A phenylalanine stands out from one helix of the target, a DUF721 domain-containing protein from Nitrospirales. Its ring belongs to a largely hydrophobic site, bordered by a loop near the start of the chain and by a helical stretch rich in charged residues. The binder is a helical minibinder of 77 residues. All structures and outcomes here are model predictions, so experiments might show something different.

Target sequence: MTQSKKMLFPFTPLSVAVNHFIRNCGLEGKLREYTLKDRWDEIVGEPISSHARPDTIRFGTLYVLVDSSAWLQQLTFLKPELIRKIENNMNENIIKDIIFRLGLQPPSRS

Starting binder: MSEEERAALEEAALAELRRAFEQWIANLRRMLAEARASRGSPRARARRVREIERQLRLARFLREESQEYAREFRQAQ

Folding the sequences together gives this model.
């Protein structure tokens, strides 16, 4: 019983110091990009997640690396649906457009 | 305010920030252990565990960013 309230603890003074760091260092965009990448598989699902990886966000445009021209064509057709999925998961309208590019996936971080 | 005074204030703020990350991560690790041990629906438990794990990854990412910022600040001194 008493332990359940402790799960709300992260909303305390800790958040203030971290928020100041984020604002003072202008990390909001980097945070959104990280969060999108961390949730990508959940947002798009299989098989898309195995063939398309988020690269970067610049000026409201998400750049996505795709492993084949067939997938590039398919995902371009699905673009409006993908934008909606991102907005629903992130609870904000951070992506106005997606650009798909053929390319090797970025190197894995081990 | 002198450059030395500004640097000292920044070092104090970085120390406070480091402690804030340490506390945040420790709290999340405690919450994760409690969530894994919780009773009730396995599906609800798994969802809560995933959310805490996600927050822990985010906290570690931000701590790493703060450590890099601190290194760059000190090199500029």
């Amino acid at each position: 019983m008493t332990q359940s309230k402790k799960m709300l603890f992260p909303f305390t003074p800790l958040s203030v110091a971290v928020n100041h760091f984020i604002r003072n260092c202008g990390l909001e965009g980097k945070l959104r990009e990280y969060t999108l990448k961390d949730r990508w598989d959940e947002i798009v699902g299989e098989p898309i997640s195995s063939h398309a990886r988020p690269d970067t966000i610049r000026f409201g445009t998400l750049y996505v690396l795709v492993d084949s021209s067939a997938w590039l064509q398919q995902l371009t057709f699905l673009k409006p649906e993908l934008i909606r999925k991102i907005e629903n998961n992130m609870n904000e309208n951070i992506i106005k457009d997606i650009i798909f590019r053929l390319g090797l996936q970025p190197p894995s971080r081990s | 305010m002198s450059e030395e005074e500004r640097a000292a204030l920044e070092e104090a703020a970085l120390a406070e920030l480091r402690r804030a990350f340490e506390q945040w991560i420790a709290n999340l690790r405690r919450m994760l252990a409690e969530a894994r041990a919780s009773r009730g629906s396995p599906r609800a438990r798994a969802r809560r565990v995933r959310e805490i794990e996600r927050q822990l990854r985010l906290a570690r990412f931000l701590r790493e960013e703060s450590q890099e910022y601190a290194r760059e600040f000190r090199q500029a001194q």

That phenylalanine is target Phe21, not to be confused with the binder's own Phe21. At the start, binder helix 1 lies against target Leu14, Val18 and Phe21, while helix 2 reaches from that ring past target Lys30 and Tyr34 to Asp38 and Glu42. Each round makes one or more replacements in the incumbent, the best binder so far, and is judged against it.

## Round 1: position 65

Q: What happens on changing glutamate 65 to phenylalanine, in helix 2?

A: The variant ranks far worse. Glu65 rests against target Phe21 and Lys30 and forms a salt bridge with the lysine. With Phe65, the binder cannot be placed reliably. A ring cannot pair with a charge as a carboxylate does, so the lost bridge is a plausible cause.

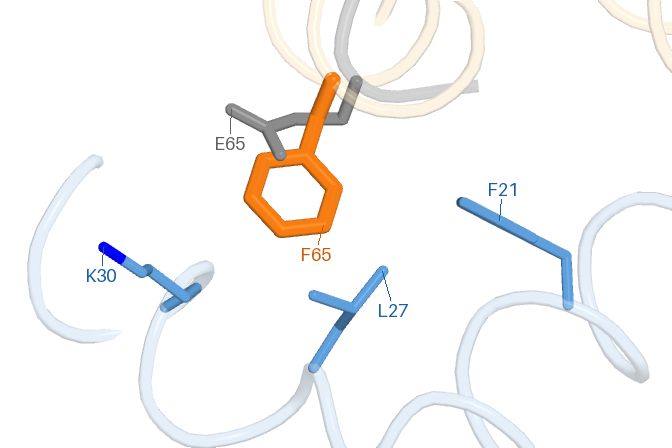
Glutamate 65 to phenylalanine, with the old side chain in gray, the new one in orange, and target Phe21, Leu27 and Lys30 in blue. The close-ups each come from a single predicted structure, whose polar contacts are dashed; some don't hold up in repeat predictions, and the text doesn't count them.

## Round 2: position 61

Q: How does phenylalanine 61 to tryptophan, in helix 2, fare?

A: It ranks better and becomes the incumbent. Phe61 lies against target Lys30 and Tyr34. Trp61 keeps both and also reaches target Leu31, which suggests that the larger ring fills this hydrophobic patch more completely.

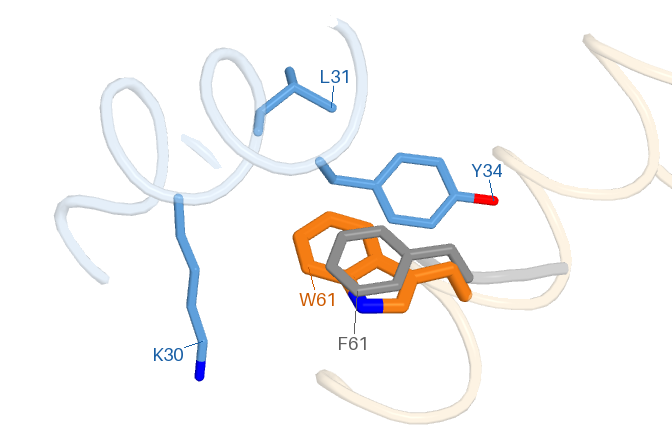
Phenylalanine 61 to tryptophan, beside target Lys30, Leu31 and Tyr34.

## Round 3: position 24

Q: What does tryptophan 24 to arginine do in helix 1?

A: The replacement is predicted to be strongly deleterious. Trp24 touches target Phe9 and Leu14 in the loop, whereas Arg24 retains only Leu14. In this incumbent, at least, a flexible charged chain seems a poor substitute for a broad ring.

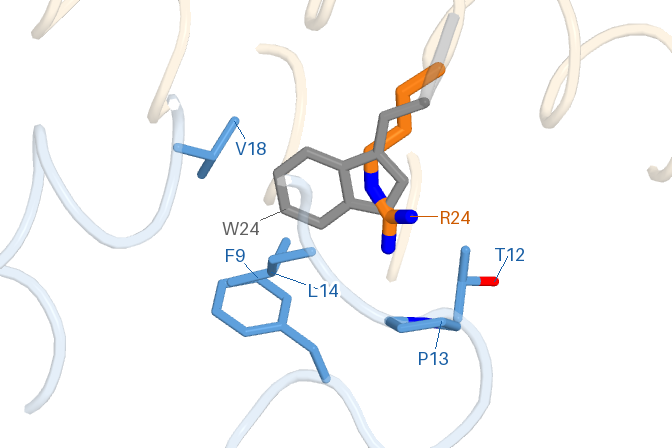
Tryptophan 24 to arginine, near target Phe9, Thr12, Leu14 and Val18.

## Round 4: position 23

Q: What follows from glutamine 23 to glutamate, also in helix 1?

A: The predicted effect is neutral, and the incumbent stays. Neither side chain makes lasting contact with the target, which probably explains why the charge is tolerated. Binder Glu51 loses touch with target Phe11, at no evident cost.

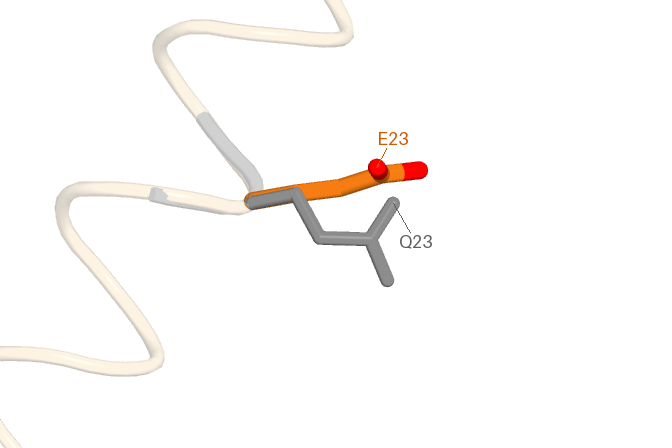
Glutamine 23 to glutamate, with no target residue close enough to be drawn.

## Round 5: positions 57 and 61

Q: How do arginine 57 to glycine and tryptophan 61 to glutamine fare together in helix 2?

A: The pair ranks far worse. In the incumbent, Arg57 forms a salt bridge with target Asp38, and Trp61 covers target Lys30, Leu31 and Tyr34. The variant has no dependable modelled placement. Losing the charge, losing the ring or loosening the helix with glycine could each be responsible.

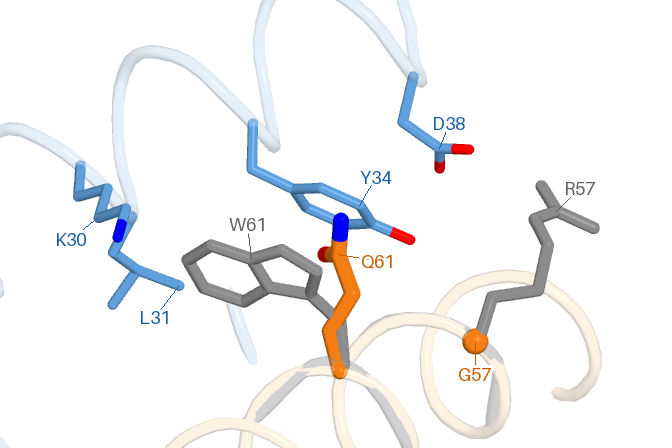
Arginine 57 to glycine and tryptophan 61 to glutamine, laid onto the earlier design's pose beside target Lys30, Leu31, Tyr34 and Asp38.

## Round 6: position 17

Q: What is the effect of leucine 17 to phenylalanine, in helix 1?

A: It is predicted to be highly deleterious. Leu17 nestles among target Ala17, Val18 and Phe21, but with Phe17 the arrangement of the complex becomes uncertain. The rigid ring may be too large for a space that suits leucine.

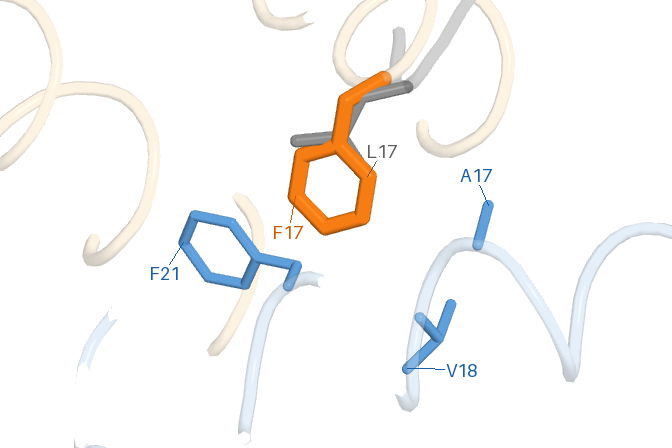
Leucine 17 to phenylalanine, with target Ala17, Val18 and Phe21.

## Round 7: position 55

Q: Where does glutamine 55 to leucine, in helix 2, leave the design?

A: It ranks worse. Gln55 lies along target Phe9 and Phe11, while Leu55 only grazes target Thr12, and binder Glu51 also parts from Phe11. Hydrophobicity alone does not appear to suit this loop, whose backbone offers polar groups beside the rings.

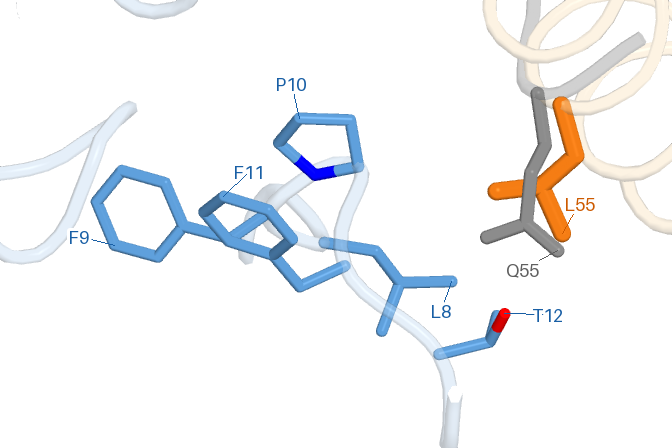
Glutamine 55 to leucine, beside target Phe9, Phe11 and Thr12.

## Round 8: position 69

Q: What comes of tyrosine 69 to phenylalanine, late in helix 2?

A: The change is predicted to be deleterious. Both rings meet target Phe21 and Cys25, and the variant even adds contact between binder Phe21 and target Phe21. The contacts do not explain why the hydroxyl is preferred.

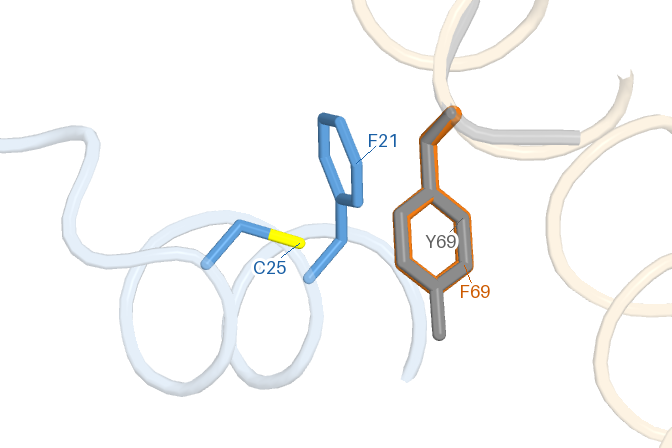
Tyrosine 69 to phenylalanine, with target Phe21 and Cys25.

## Round 9: positions 52 and 66

Q: What happens when isoleucine 52 to methionine joins serine 66 to tryptophan in helix 2?

A: The design ranks far worse. Ile52 touches target Phe11, whereas Met52 finds no steady partner. Trp66, like the serine, meets target Phe21, but that ring gains binder Phe21 and Leu62 as neighbours and loses Glu65. Crowding is possible, though neither replacement can be blamed separately here.

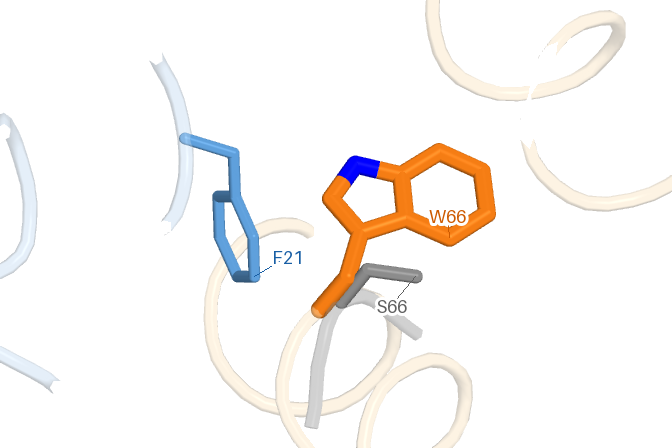
Serine 66 to tryptophan, beside target Phe21.

## Round 10: position 66

Q: How does serine 66 to arginine fare alone?

A: A strongly deleterious effect is predicted. Arg66 still touches target Phe21, which again gains binder Phe21 and Leu62 and loses Glu65. Since chemically different large side chains accompany the same rearrangement, bulk is the likely problem.

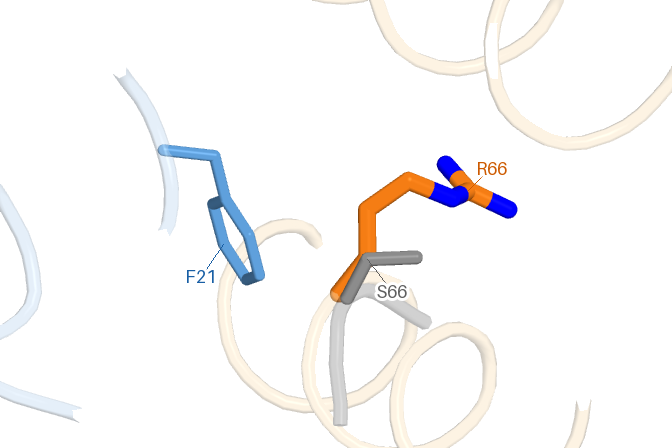
Serine 66 to arginine, beside target Phe21.

## Round 11: position 62

Q: What does leucine 62 to methionine do in helix 2?

A: This variant ranks far worse. Leu62 spans target Phe9 in the loop and Ile22 in the helix, while Met62 keeps only Ile22. Both side chains are hydrophobic, so leucine's branched shape probably matters for reaching the two surfaces at once.

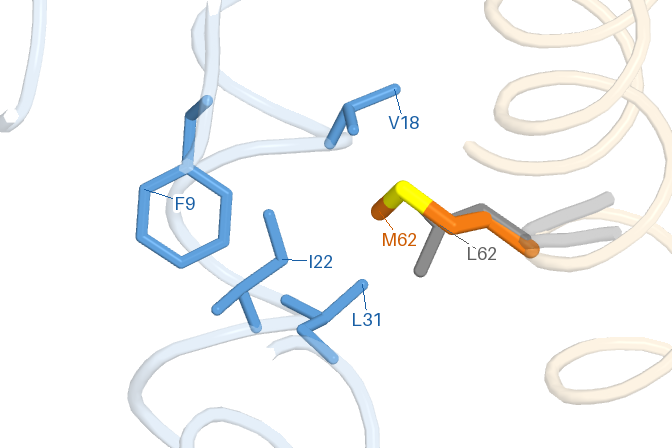
Leucine 62 to methionine, among target Phe9, Val18, Ile22 and Leu31.

## Round 12: positions 54 and 69

Q: What follows from arginine 54 to phenylalanine with tyrosine 69 to phenylalanine, both in helix 2?

A: Together they are predicted to be severely deleterious. In the incumbent, Arg54 forms a salt bridge with target Glu42, and Tyr69 lies against target Phe21 and Cys25. No trustworthy complex emerges for the variant. Phe69 alone costs less in round 8, so removing the positive charge from this acidic patch probably adds to the harm.

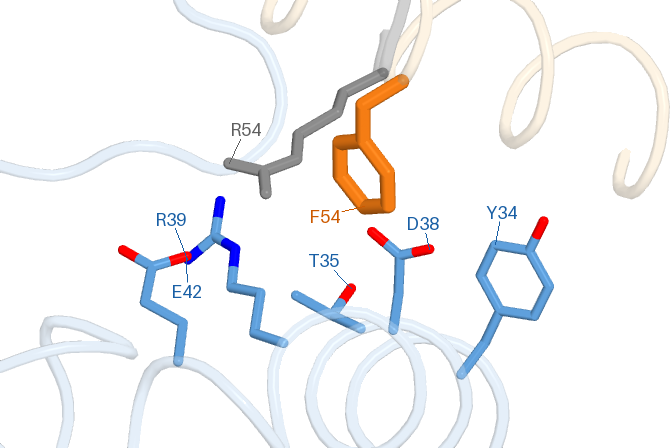
Arginine 54 to phenylalanine, near target Tyr34, Asp38, Arg39 and Glu42.

## Round 13: positions 13 and 55

Q: How do alanine 13 to phenylalanine, in helix 1, and glutamine 55 to glutamate, in helix 2, fare together?

A: The pair ranks better, and both replacements enter the incumbent. Ala13 has no stable contact, whereas Phe13 reaches target Ala17, His20 and Phe21. Glu55 keeps the glutamine's packing against target Phe9 and Phe11, and adds hydrogen bonds to the backbone of Phe11 and Thr12 and to the Thr12 side chain. A carboxylate is well suited to accepting such bonds from a loop.

Elsewhere, binder Glu16, Trp24 and Leu58 pick up target Ala17, Thr12 and Leu8, respectively. Either replacement, or both, could account for the gain.

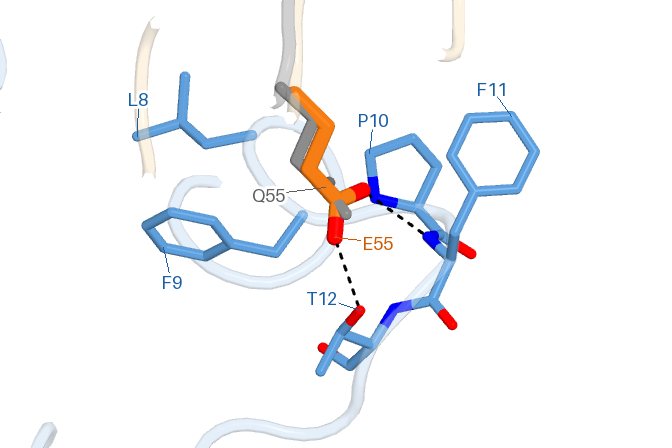
Glutamine 55 to glutamate, beside target Phe9, Phe11 and Thr12.

## Round 14: positions 21 and 24

Q: What comes of phenylalanine 21 to leucine with tryptophan 24 to arginine, in binder helix 1?

A: The variant ranks about level with the incumbent and is not kept. Binder position 21 trades target Val18 for Leu14. Arg24 keeps target Leu14 but lacks the tryptophan's contacts with Phe9 and Thr12, including the hydrogen bond to Thr12.

The binder also shifts. Its Leu14, Leu62 and Glu65 gain packing against target Phe21, Val18 and Lys30, respectively, while its Glu16, Leu17 and Met31 lose target Ala17, Val18 and Phe11. Gains may offset losses, and the penalty for Arg24 in round 3 appears to depend on its surroundings.

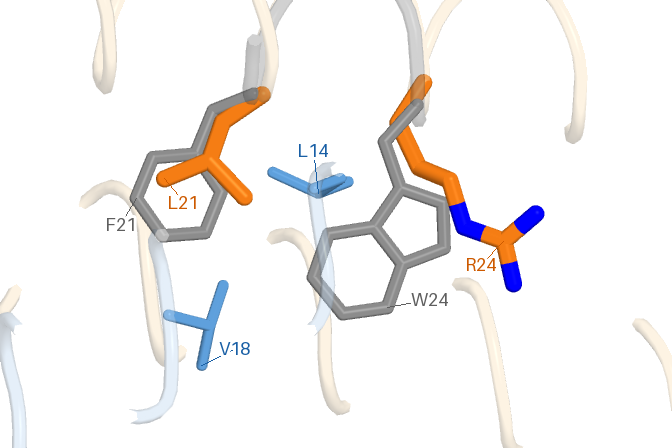
Phenylalanine 21 to leucine and tryptophan 24 to arginine, with the old binder laid onto the new pose beside target Leu14 and Val18.

## Round 15: position 55

Q: What is the effect of glutamate 55 to methionine, in helix 2?

A: It is predicted to be deleterious. Glu55 packs and hydrogen bonds along the target loop, where Met55 holds no lasting contact. Binder Trp24 also loses target Thr12, and binder Met31 loses target Phe11. Together with round 7, this suggests that the position needs a polar group able to accept hydrogen bonds.

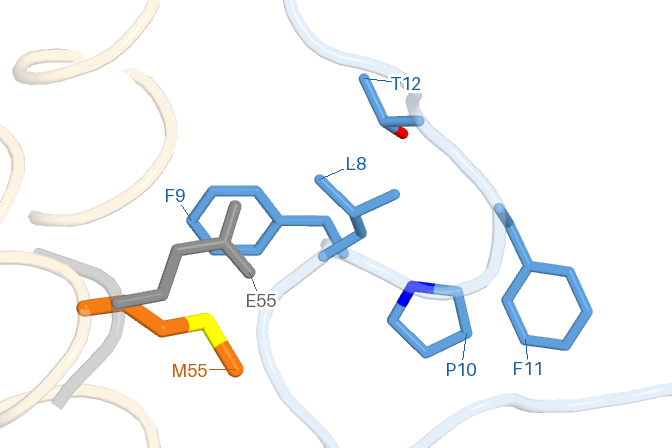
Glutamate 55 to methionine, beside target Phe9, Phe11 and Thr12.

## Round 16: positions 17 and 58

Q: Where do leucine 17 to methionine, in helix 1, and leucine 58 to lysine, in helix 2, leave the design?

A: It ranks far worse. Met17 keeps the leucine's partners, target Ala17, Val18 and Phe21. Lys58 retains target Leu31 and Tyr34 but gives up Leu8 and Phe9. The binder moves: its Phe13 and Glu16 leave target Ala17, its Trp24 swaps target Phe9 for Val18, and its Phe21 meets target Phe21. A charge among hydrophobic residues is a likely cause, though neither replacement is tested alone.

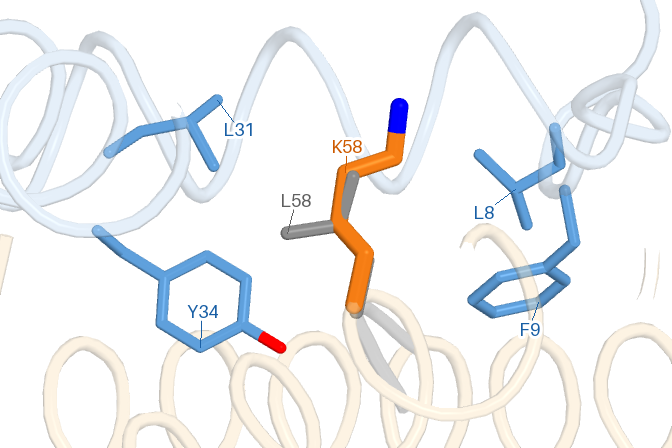
Leucine 58 to lysine, among target Leu8, Phe9, Leu31 and Tyr34.

## Round 17: position 66

Q: What does serine 66 to alanine do in helix 2?

A: The replacement is predicted to be neutral, so serine stays. Both residues touch target Phe21. Set beside the tryptophan and arginine variants, this suggests that small size matters more here than the hydroxyl.

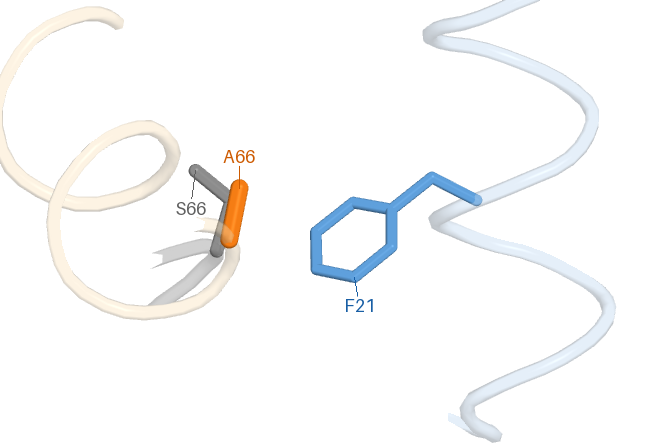
Serine 66 to alanine, beside target Phe21.

## The resulting design

The best design overall is the incumbent from round 13, which ranks far better than the start and has a confidently predicted interface. It carries phenylalanine 61 to tryptophan, alanine 13 to phenylalanine and glutamine 55 to glutamate.

Final binder: MSEEERAALEEAFLAELRRAFEQWIANLRRMLAEARASRGSPRARARRVREIERELRLARWLREESQEYAREFRQAQ

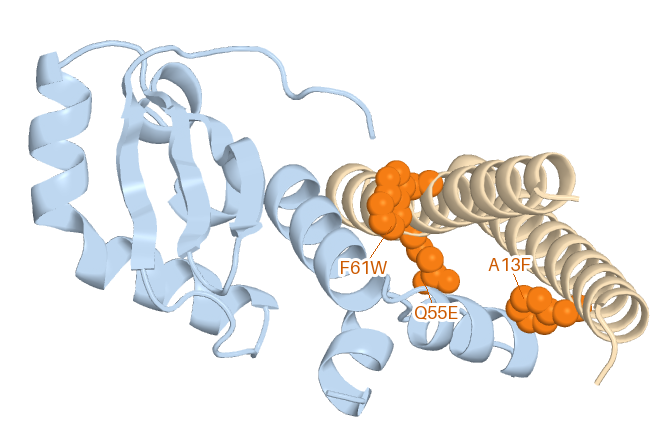
The whole final complex, with the target in pale blue, the binder in pale orange and the side chains that differ from the start as orange spheres.

## What this target wants

Around target Phe21, the predictions favor closely fitted packing from the binder: leucine at 17, tyrosine at 69 and a small residue at 66. Binder Phe13 extends this patch, though its benefit is seen only together with Glu55. Between the target's loop and helices, they favor binder leucines at 58 and 62, with tryptophan at 61 against target Lys30, Leu31 and Tyr34.

At the target loop, the favored binder residues are Glu55, hydrogen bonding to target Phe11 and Thr12, and Trp24, although arginine is tolerated there in one shifted arrangement. At the charged edge, the predictions favor keeping binder Glu65 opposite target Lys30. They also support binder Arg54 and Arg57 near target Asp38 and Glu42, on the weaker evidence of paired replacements.

The predictions argue against bulk at binder position 66, phenylalanine at 17 or 69, methionine at 62, hydrophobic side chains at 55 or in place of salt bridges, and probably a charge at 58. Larger rings are favored only where they appear to have room to reach more of the target.